Q: What is the target, and where does the binder sit?

A: It is an integron cassette Hfx-Cass5 domain-containing protein from an unclassified Flavobacterium, possibly just one domain of it. A nanobody is modelled against a helix and its neighboring loops and strands. Structures and binding outcomes here are all computed, with nothing measured.

Q: The target sequence is: MTDAIAEIGIDDMGRLFVRPAQQTFPHIYRTASEVHWDAARGYLYAPAALKGWTRQQWYSHIIDVVRLEAYCMLEVTAATRFINLEEGFGS

The starting nanobody, numbered sequentially rather than by an antibody scheme, is: EVQLVESGGGLVQPGGSLRLSCAASGVTGTITFVGWFRQAPGKGREFVATHVSNIFLDRTNYADSVKGRFTISRDNAGNSVYLQMNSLRAEDTAVYYCLFGVFDGSLGFVPYDYWGQGTQVTVSS

Co-folded model of the target and the binder:
Amino acid sequence: MTDAIAEIGIDDMGRLFVRPAQQTFPHIYRTASEVHWDAARGYLYAPAALKGWTRQQWYSHIIDVVRLEAYCMLEVTAATRFINLEEGFGS
Amino acid sequence: EVQLVESGGGLVQPGGSLRLSCAASGVTGTITFVGWFRQAPGKGREFVATHVSNIFLDRTNYADSVKGRFTISRDNAGNSVYLQMNSLRAEDTAVYYCLFGVFDGSLGFVPYDYWGQGTQVTVSS
């Protein structure tokens, strides 16, 4: 299964998030992976604490968790928006 | 340019075995995800076997229909991935695709998904 990414950004709690264009992932709640689904906001998110990783590494991890757990390929497209990210992200 | 080449498909009788290979060239980042997917005629592409390797996860998953019969593996350098398929059944007939997920921090928020061209596996008596 493939879906586009509508948004990648930092939410108001400082968490990196990835909003799918079409799909939902309510069953992604494994604390060992540190990737979760926020049903109210409609996106996947990583912890606010980066633990020595870059935001790009956390992004790649979110994508890999969704591939592994939900068998869904999330893809950046020309329509993907970047929200509250520092200059130079999402290049 | 990243290129993936699958090989090892063919015609085999029920109960037989095949080993699929997928070799990557031109990879400049880290391969954090490898997978085998298949597509039978008239159906959507379905996952068969996947492996994630990063500092949080080192996990392998199999579709329920292939557990105990198929084994995914990688070589030591990580640029080739294999699918050992044992006890093959007619319902395993499909085109098999490999997928590499590549992380390259210099490319921003774009882990590149690279698909092979596919290799046909046909299981018939």

Each variant edits the template, the best design so far. What about T32N in CDR1 with N54L in CDR2? Binder T32 hydrogen-bonds to target D64, while N54 lies against target W53 and hydrogen-bonds to H61.

A: The pair is predicted to diminish binding sharply, leaving no reliable pose. Leucine cannot keep the H61 bond, but either edit could be responsible.

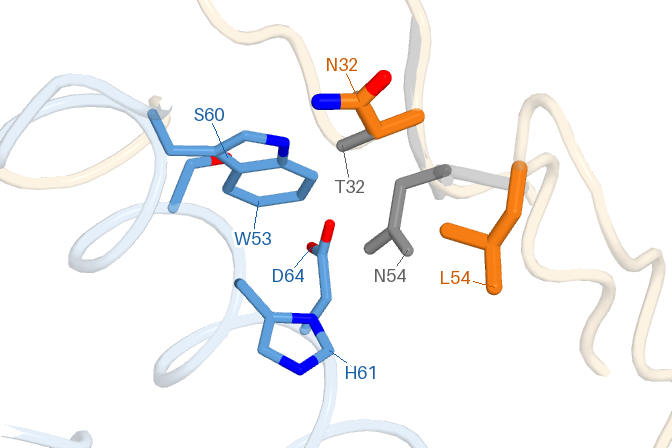
N54L and T32N, overlaid on the earlier pose near target W53, H61 and D64, with old side chains gray, new ones orange and target residues blue. These views use one predicted model apiece and draw its polar contacts as dashes; the description keeps to bonds found in a majority of the models.

Q: And N54S alone, at that same contact with target W53 and H61?

A: It underperforms in silico, again without a dependable pose. Serine is polar but may be too short to bridge both residues.

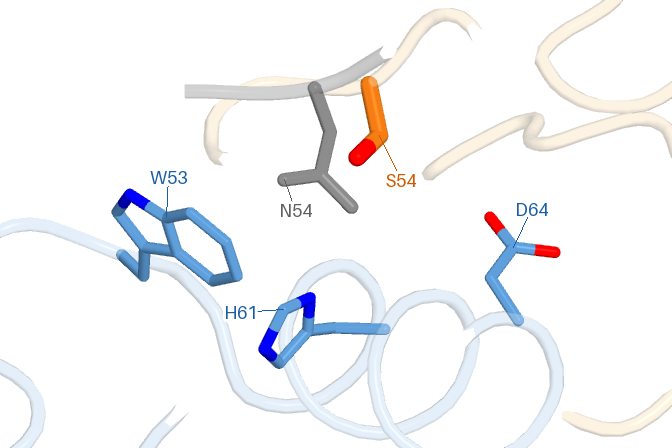
N54S beside target W53, H61 and D64.

Q: How do V52L and F56L fare in CDR2? V52 touches target D64 and L68; F56 touches target E34, W53, W58 and H61.

A: Together they outperform the start in silico and become the template. L56 keeps the same neighbors, L52 also reaches target V65, and binder F33 gains target D64 and L68. The longer side chain at 52 may fill space against the helix, though neither edit is tested alone.

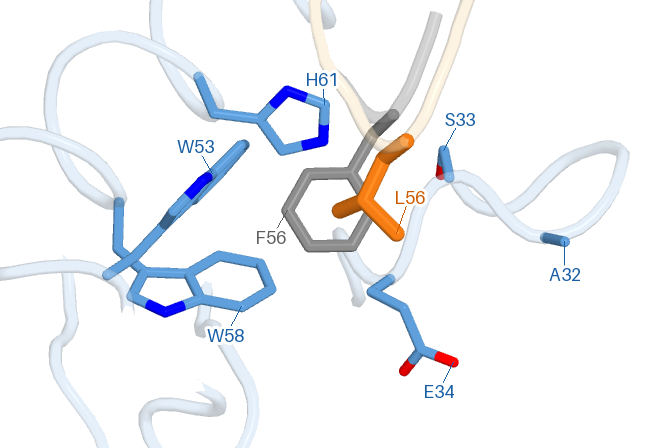
F56L among target E34, W53, W58 and H61.

Q: Binder T50 only grazes target L68, and G101 in CDR3 grazes target R67. What do T50N and G101N do?

A: Predicted binding drops steeply, and no trustworthy pose emerges. Asparagine may be too bulky at either position, but the contacts don't settle it.

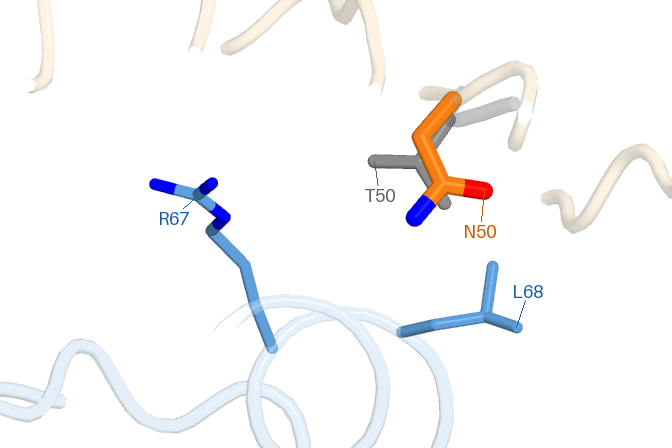
T50N overlaid on the earlier pose near target R67 and L68.

Q: What about L57R with G108R? L57 rests on target S33 and H61, while G108 brushes target Q56.

A: This variant badly underperforms in silico. The pose is uncertain; long, charged arginines might disrupt the leucine's packing or crowd the space glycine leaves.

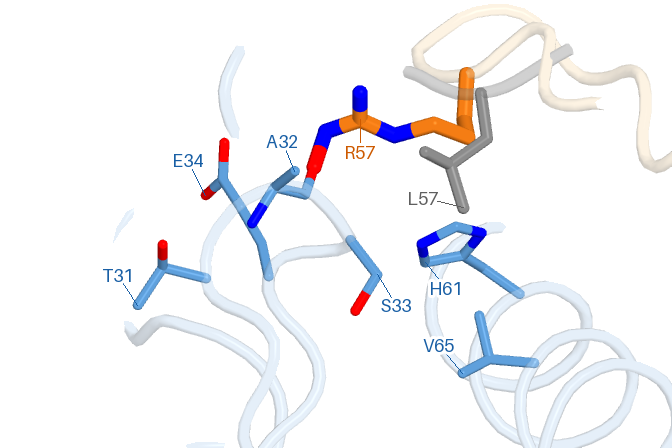
L57R near target A32, S33, E34 and H61.

Q: V110 in CDR3 has no consistent target contact. What happens with V110P?

A: It is predicted to boost binding greatly and joins the template. P110 sits against target Q56, and the backbone of binder G108 hydrogen-bonds to that residue. Binder F109 gains target V76 but loses R55, Q56 and its backbone bond to Y59. Proline restricts the backbone, so it probably holds the loop in a better-fitting shape.

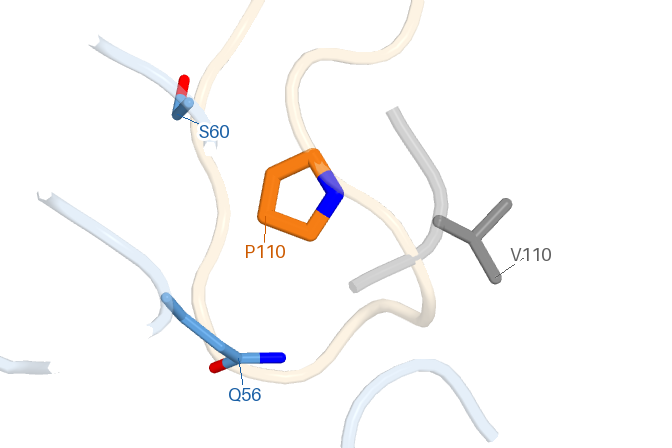
V110P near target Q56 and S60, with the old binder overlaid on the new pose.

Q: And G101S with P111K? G101 skims target R67, and P111 lies on target S60 and I63.

A: The pair outperforms the template in silico, and both edits carry forward. S101 hydrogen-bonds to target R67. K111 lies along target Y59, S60 and I63, hydrogen-bonds to S60 and forms a salt bridge with D64. Lysine seems suited here because its carbon chain can pack while its charged tip reaches the acid, though the credit is shared.

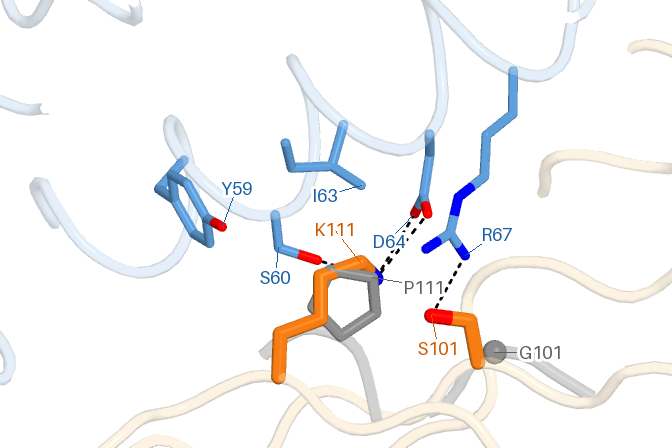
P111K and G101S beside target Y59, S60, I63, D64 and R67.

Q: L56 nestles against target W53, W58 and H61. How does L56D do?

A: It is predicted to diminish binding. Aspartate retains only a glancing contact with W53. A short, charged group is probably a poor partner for these aromatic rings.

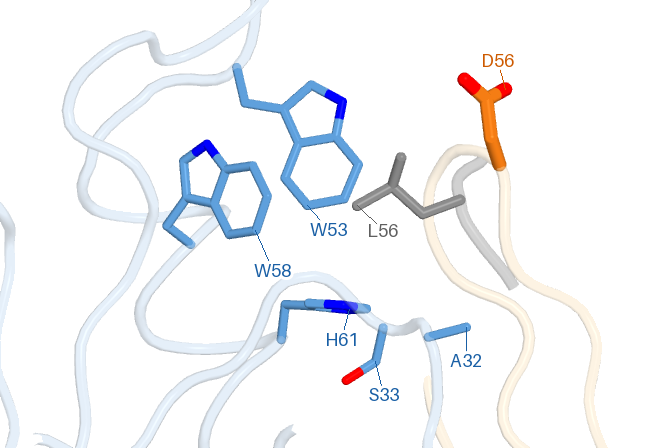
L56D near target W53, W58 and H61.

Q: P110 now touches target Q56 and F89. What if P110V restores the valine?

A: The reversal underperforms in silico. V110 merely brushes target Y59, binder F109 shifts off target V76, and binder S101 loses its bond to target R67. This supports the idea that proline organizes the surrounding loop.

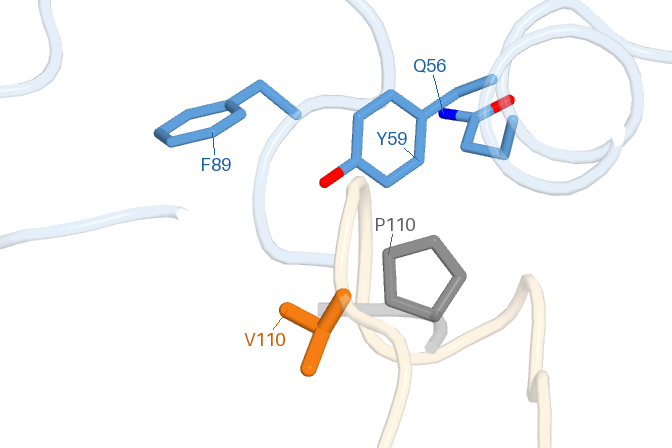
P110V near target Q56, Y59 and F89.

Q: What about L56F with K111Q? L56 meets target W53, W58 and H61; K111 packs along the target helix, bonding to S60 and D64.

A: Predicted binding weakens. F56 exchanges target H61 for K51. Q111 hydrogen-bonds to target D64 but, being neutral, cannot form the salt bridge. Either change could matter.

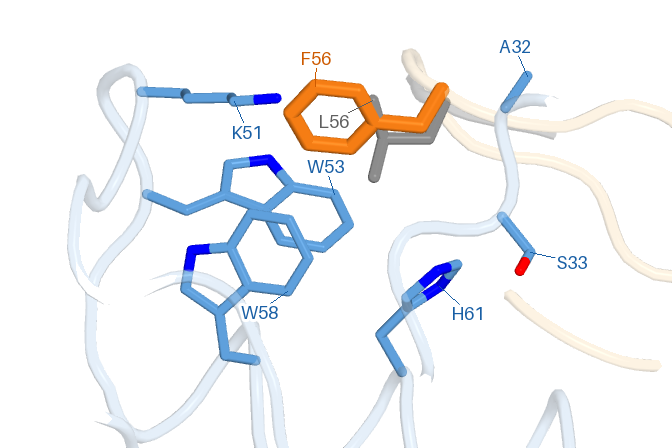
L56F near target K51, W53, W58 and H61.

Q: And T32K with L57K? T32 hydrogen-bonds to target D64, and L57 contacts target A32, S33 and H61.

A: These are predicted to diminish binding severely, with no credible pose. Both variants with a positive charge at 57 fare poorly, hinting that it prefers a nonpolar residue, but each includes another edit.

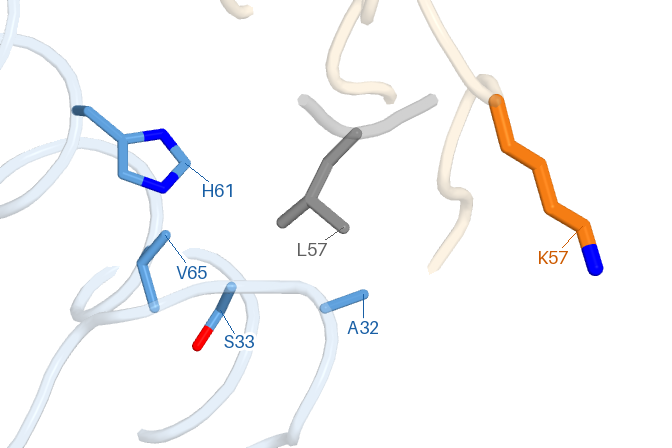
L57K overlaid on the earlier pose near target A32, S33 and H61.

Q: Suppose S101G accompanies P110V. S101 bonds to target R67, while P110 touches target Q56 and F89.

A: The variant underperforms by a wide margin in silico. G101 hardly touches target R67, and V110 only skims target Y59 and S91. The drop exceeds that for P110V alone, suggesting serine contributes, although its R67 bond is absent in both variants.

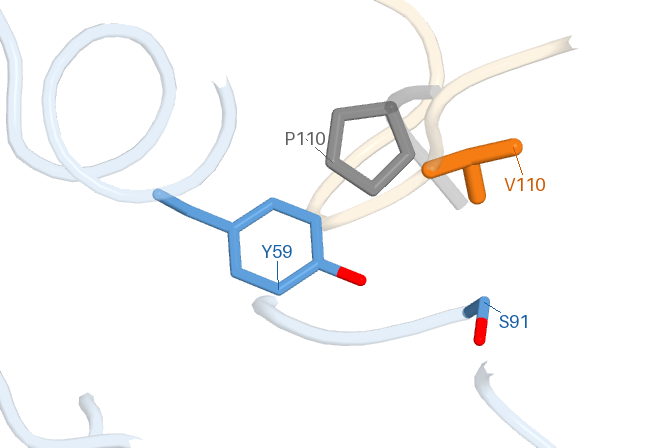
P110V near target Y59 and S91, with the old binder overlaid on the new pose.

Q: What do L52V and K111Q do? L52 covers target D64, V65 and L68, and K111 pairs with D64.

A: They are predicted to diminish binding greatly. V52 no longer reaches target V65, and binder F33 loses target L68. Q111 hydrogen-bonds to target S60 and D64 without the charge pairing. Thinner packing and the missing salt bridge may add up.

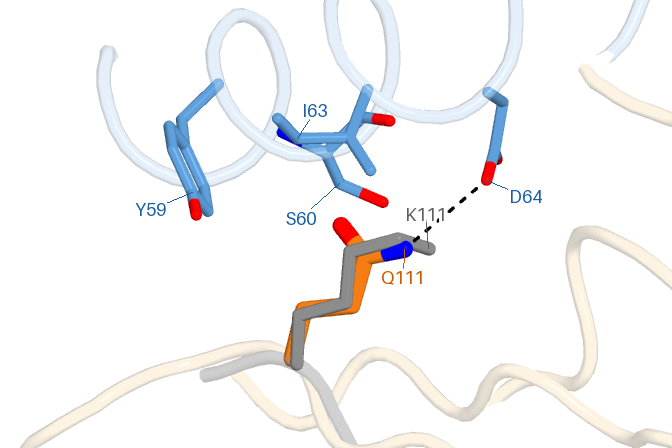
K111Q beside target Y59, S60, I63 and D64.

Q: And F109I with K111L? F109 touches target Y59, V76 and F89; K111 lies along the helix and bonds to target S60 and D64.

A: This combination underperforms in silico. I109 contacts target V76 and F82, while L111 keeps target S60 and I63 but makes no polar bonds. Neither now touches Y59. Lost aromatic packing or lost charge could explain it.

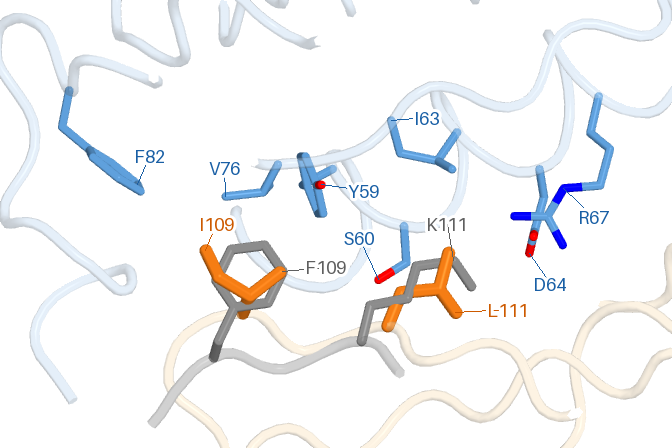
K111L and F109I near target S60, I63, D64, V76 and F82.

Q: How about L52H with P110Q? L52 sits on target D64, V65 and L68, and P110 on target Q56 and F89.

A: Computed binding falls far below the template's. H52 keeps only target D64, and Q110 just grazes target V76. The pair likely sacrifices both hydrophobic packing and loop rigidity.

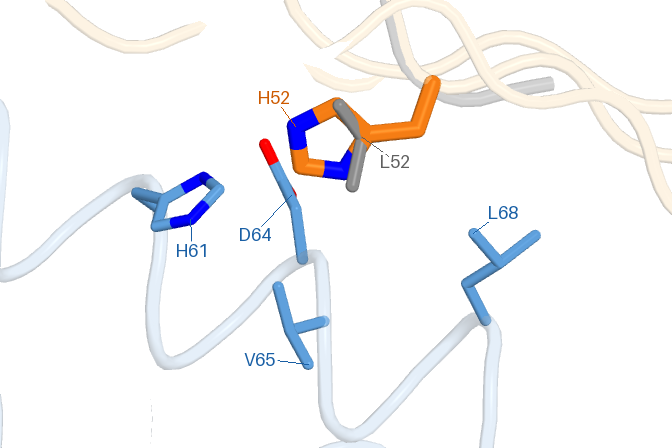
L52H near target D64, V65 and L68.

Q: What about F33D with G105R? F33 in CDR1 spans target D64, R67 and L68, while G105 lightly touches target Q56.

A: The variant underperforms heavily in silico and has no reliable pose. Aspartate removes a broad ring and could repel target D64, though the arginine may also interfere.

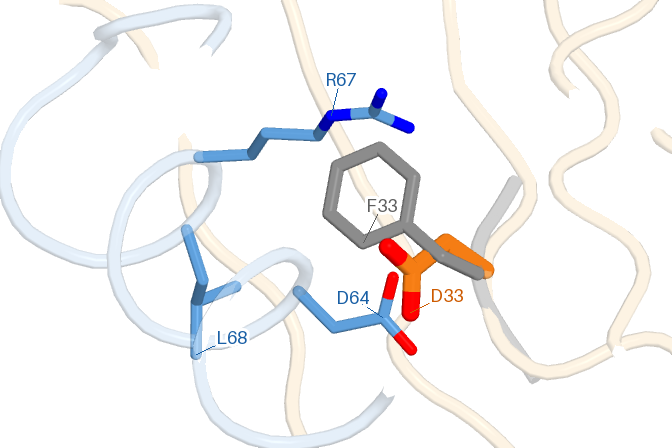
F33D overlaid on the earlier pose near target D64, R67 and L68.

Q: Which design is best overall?

A: The one carrying V52L, F56L, G101S, V110P and P111K, which far outperforms the start in silico and has a confidently predicted interface. Its sequence is: EVQLVESGGGLVQPGGSLRLSCAASGVTGTITFVGWFRQAPGKGREFVATHLSNILLDRTNYADSVKGRFTISRDNAGNSVYLQMNSLRAEDTAVYYCLFSVFDGSLGFPKYDYWGQGTQVTVSS

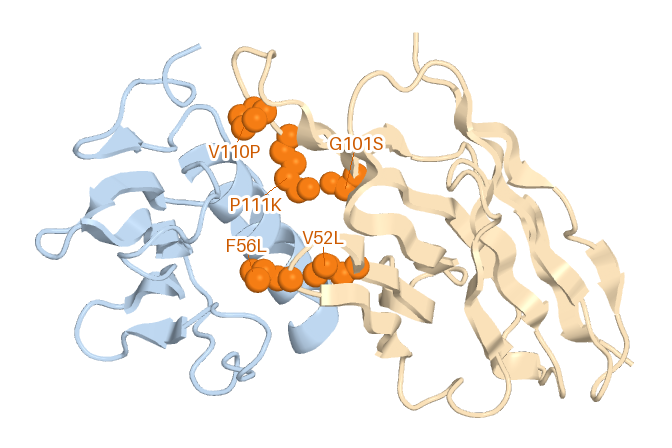
The final complex, target pale blue and binder pale orange, with side chains that differ from the start as orange spheres.

Q: What does this target want from a binder?

A: The predictions favor hydrophobic cover along its helix, from binder F33 and L52 around target L68, with L56 against target W53 and W58 and L57 alongside. In CDR3 they favor proline at 110, the best-supported single edit, beside an aromatic F109.

They also favor matched polar partners: binder N54 for target H61, T32 and K111 for target D64, and S101 and D113 for target R67. Framework residues F37, F47 and W115 cover target M73.

They disfavor aspartate at 56, serine at 54 and valine at 110. Paired edits suggest, less firmly, avoiding charge at 33 or 57, a shorter or polar residue at 52, a neutral one at 111, and arginine in place of the CDR3 glycines at 105 and 108.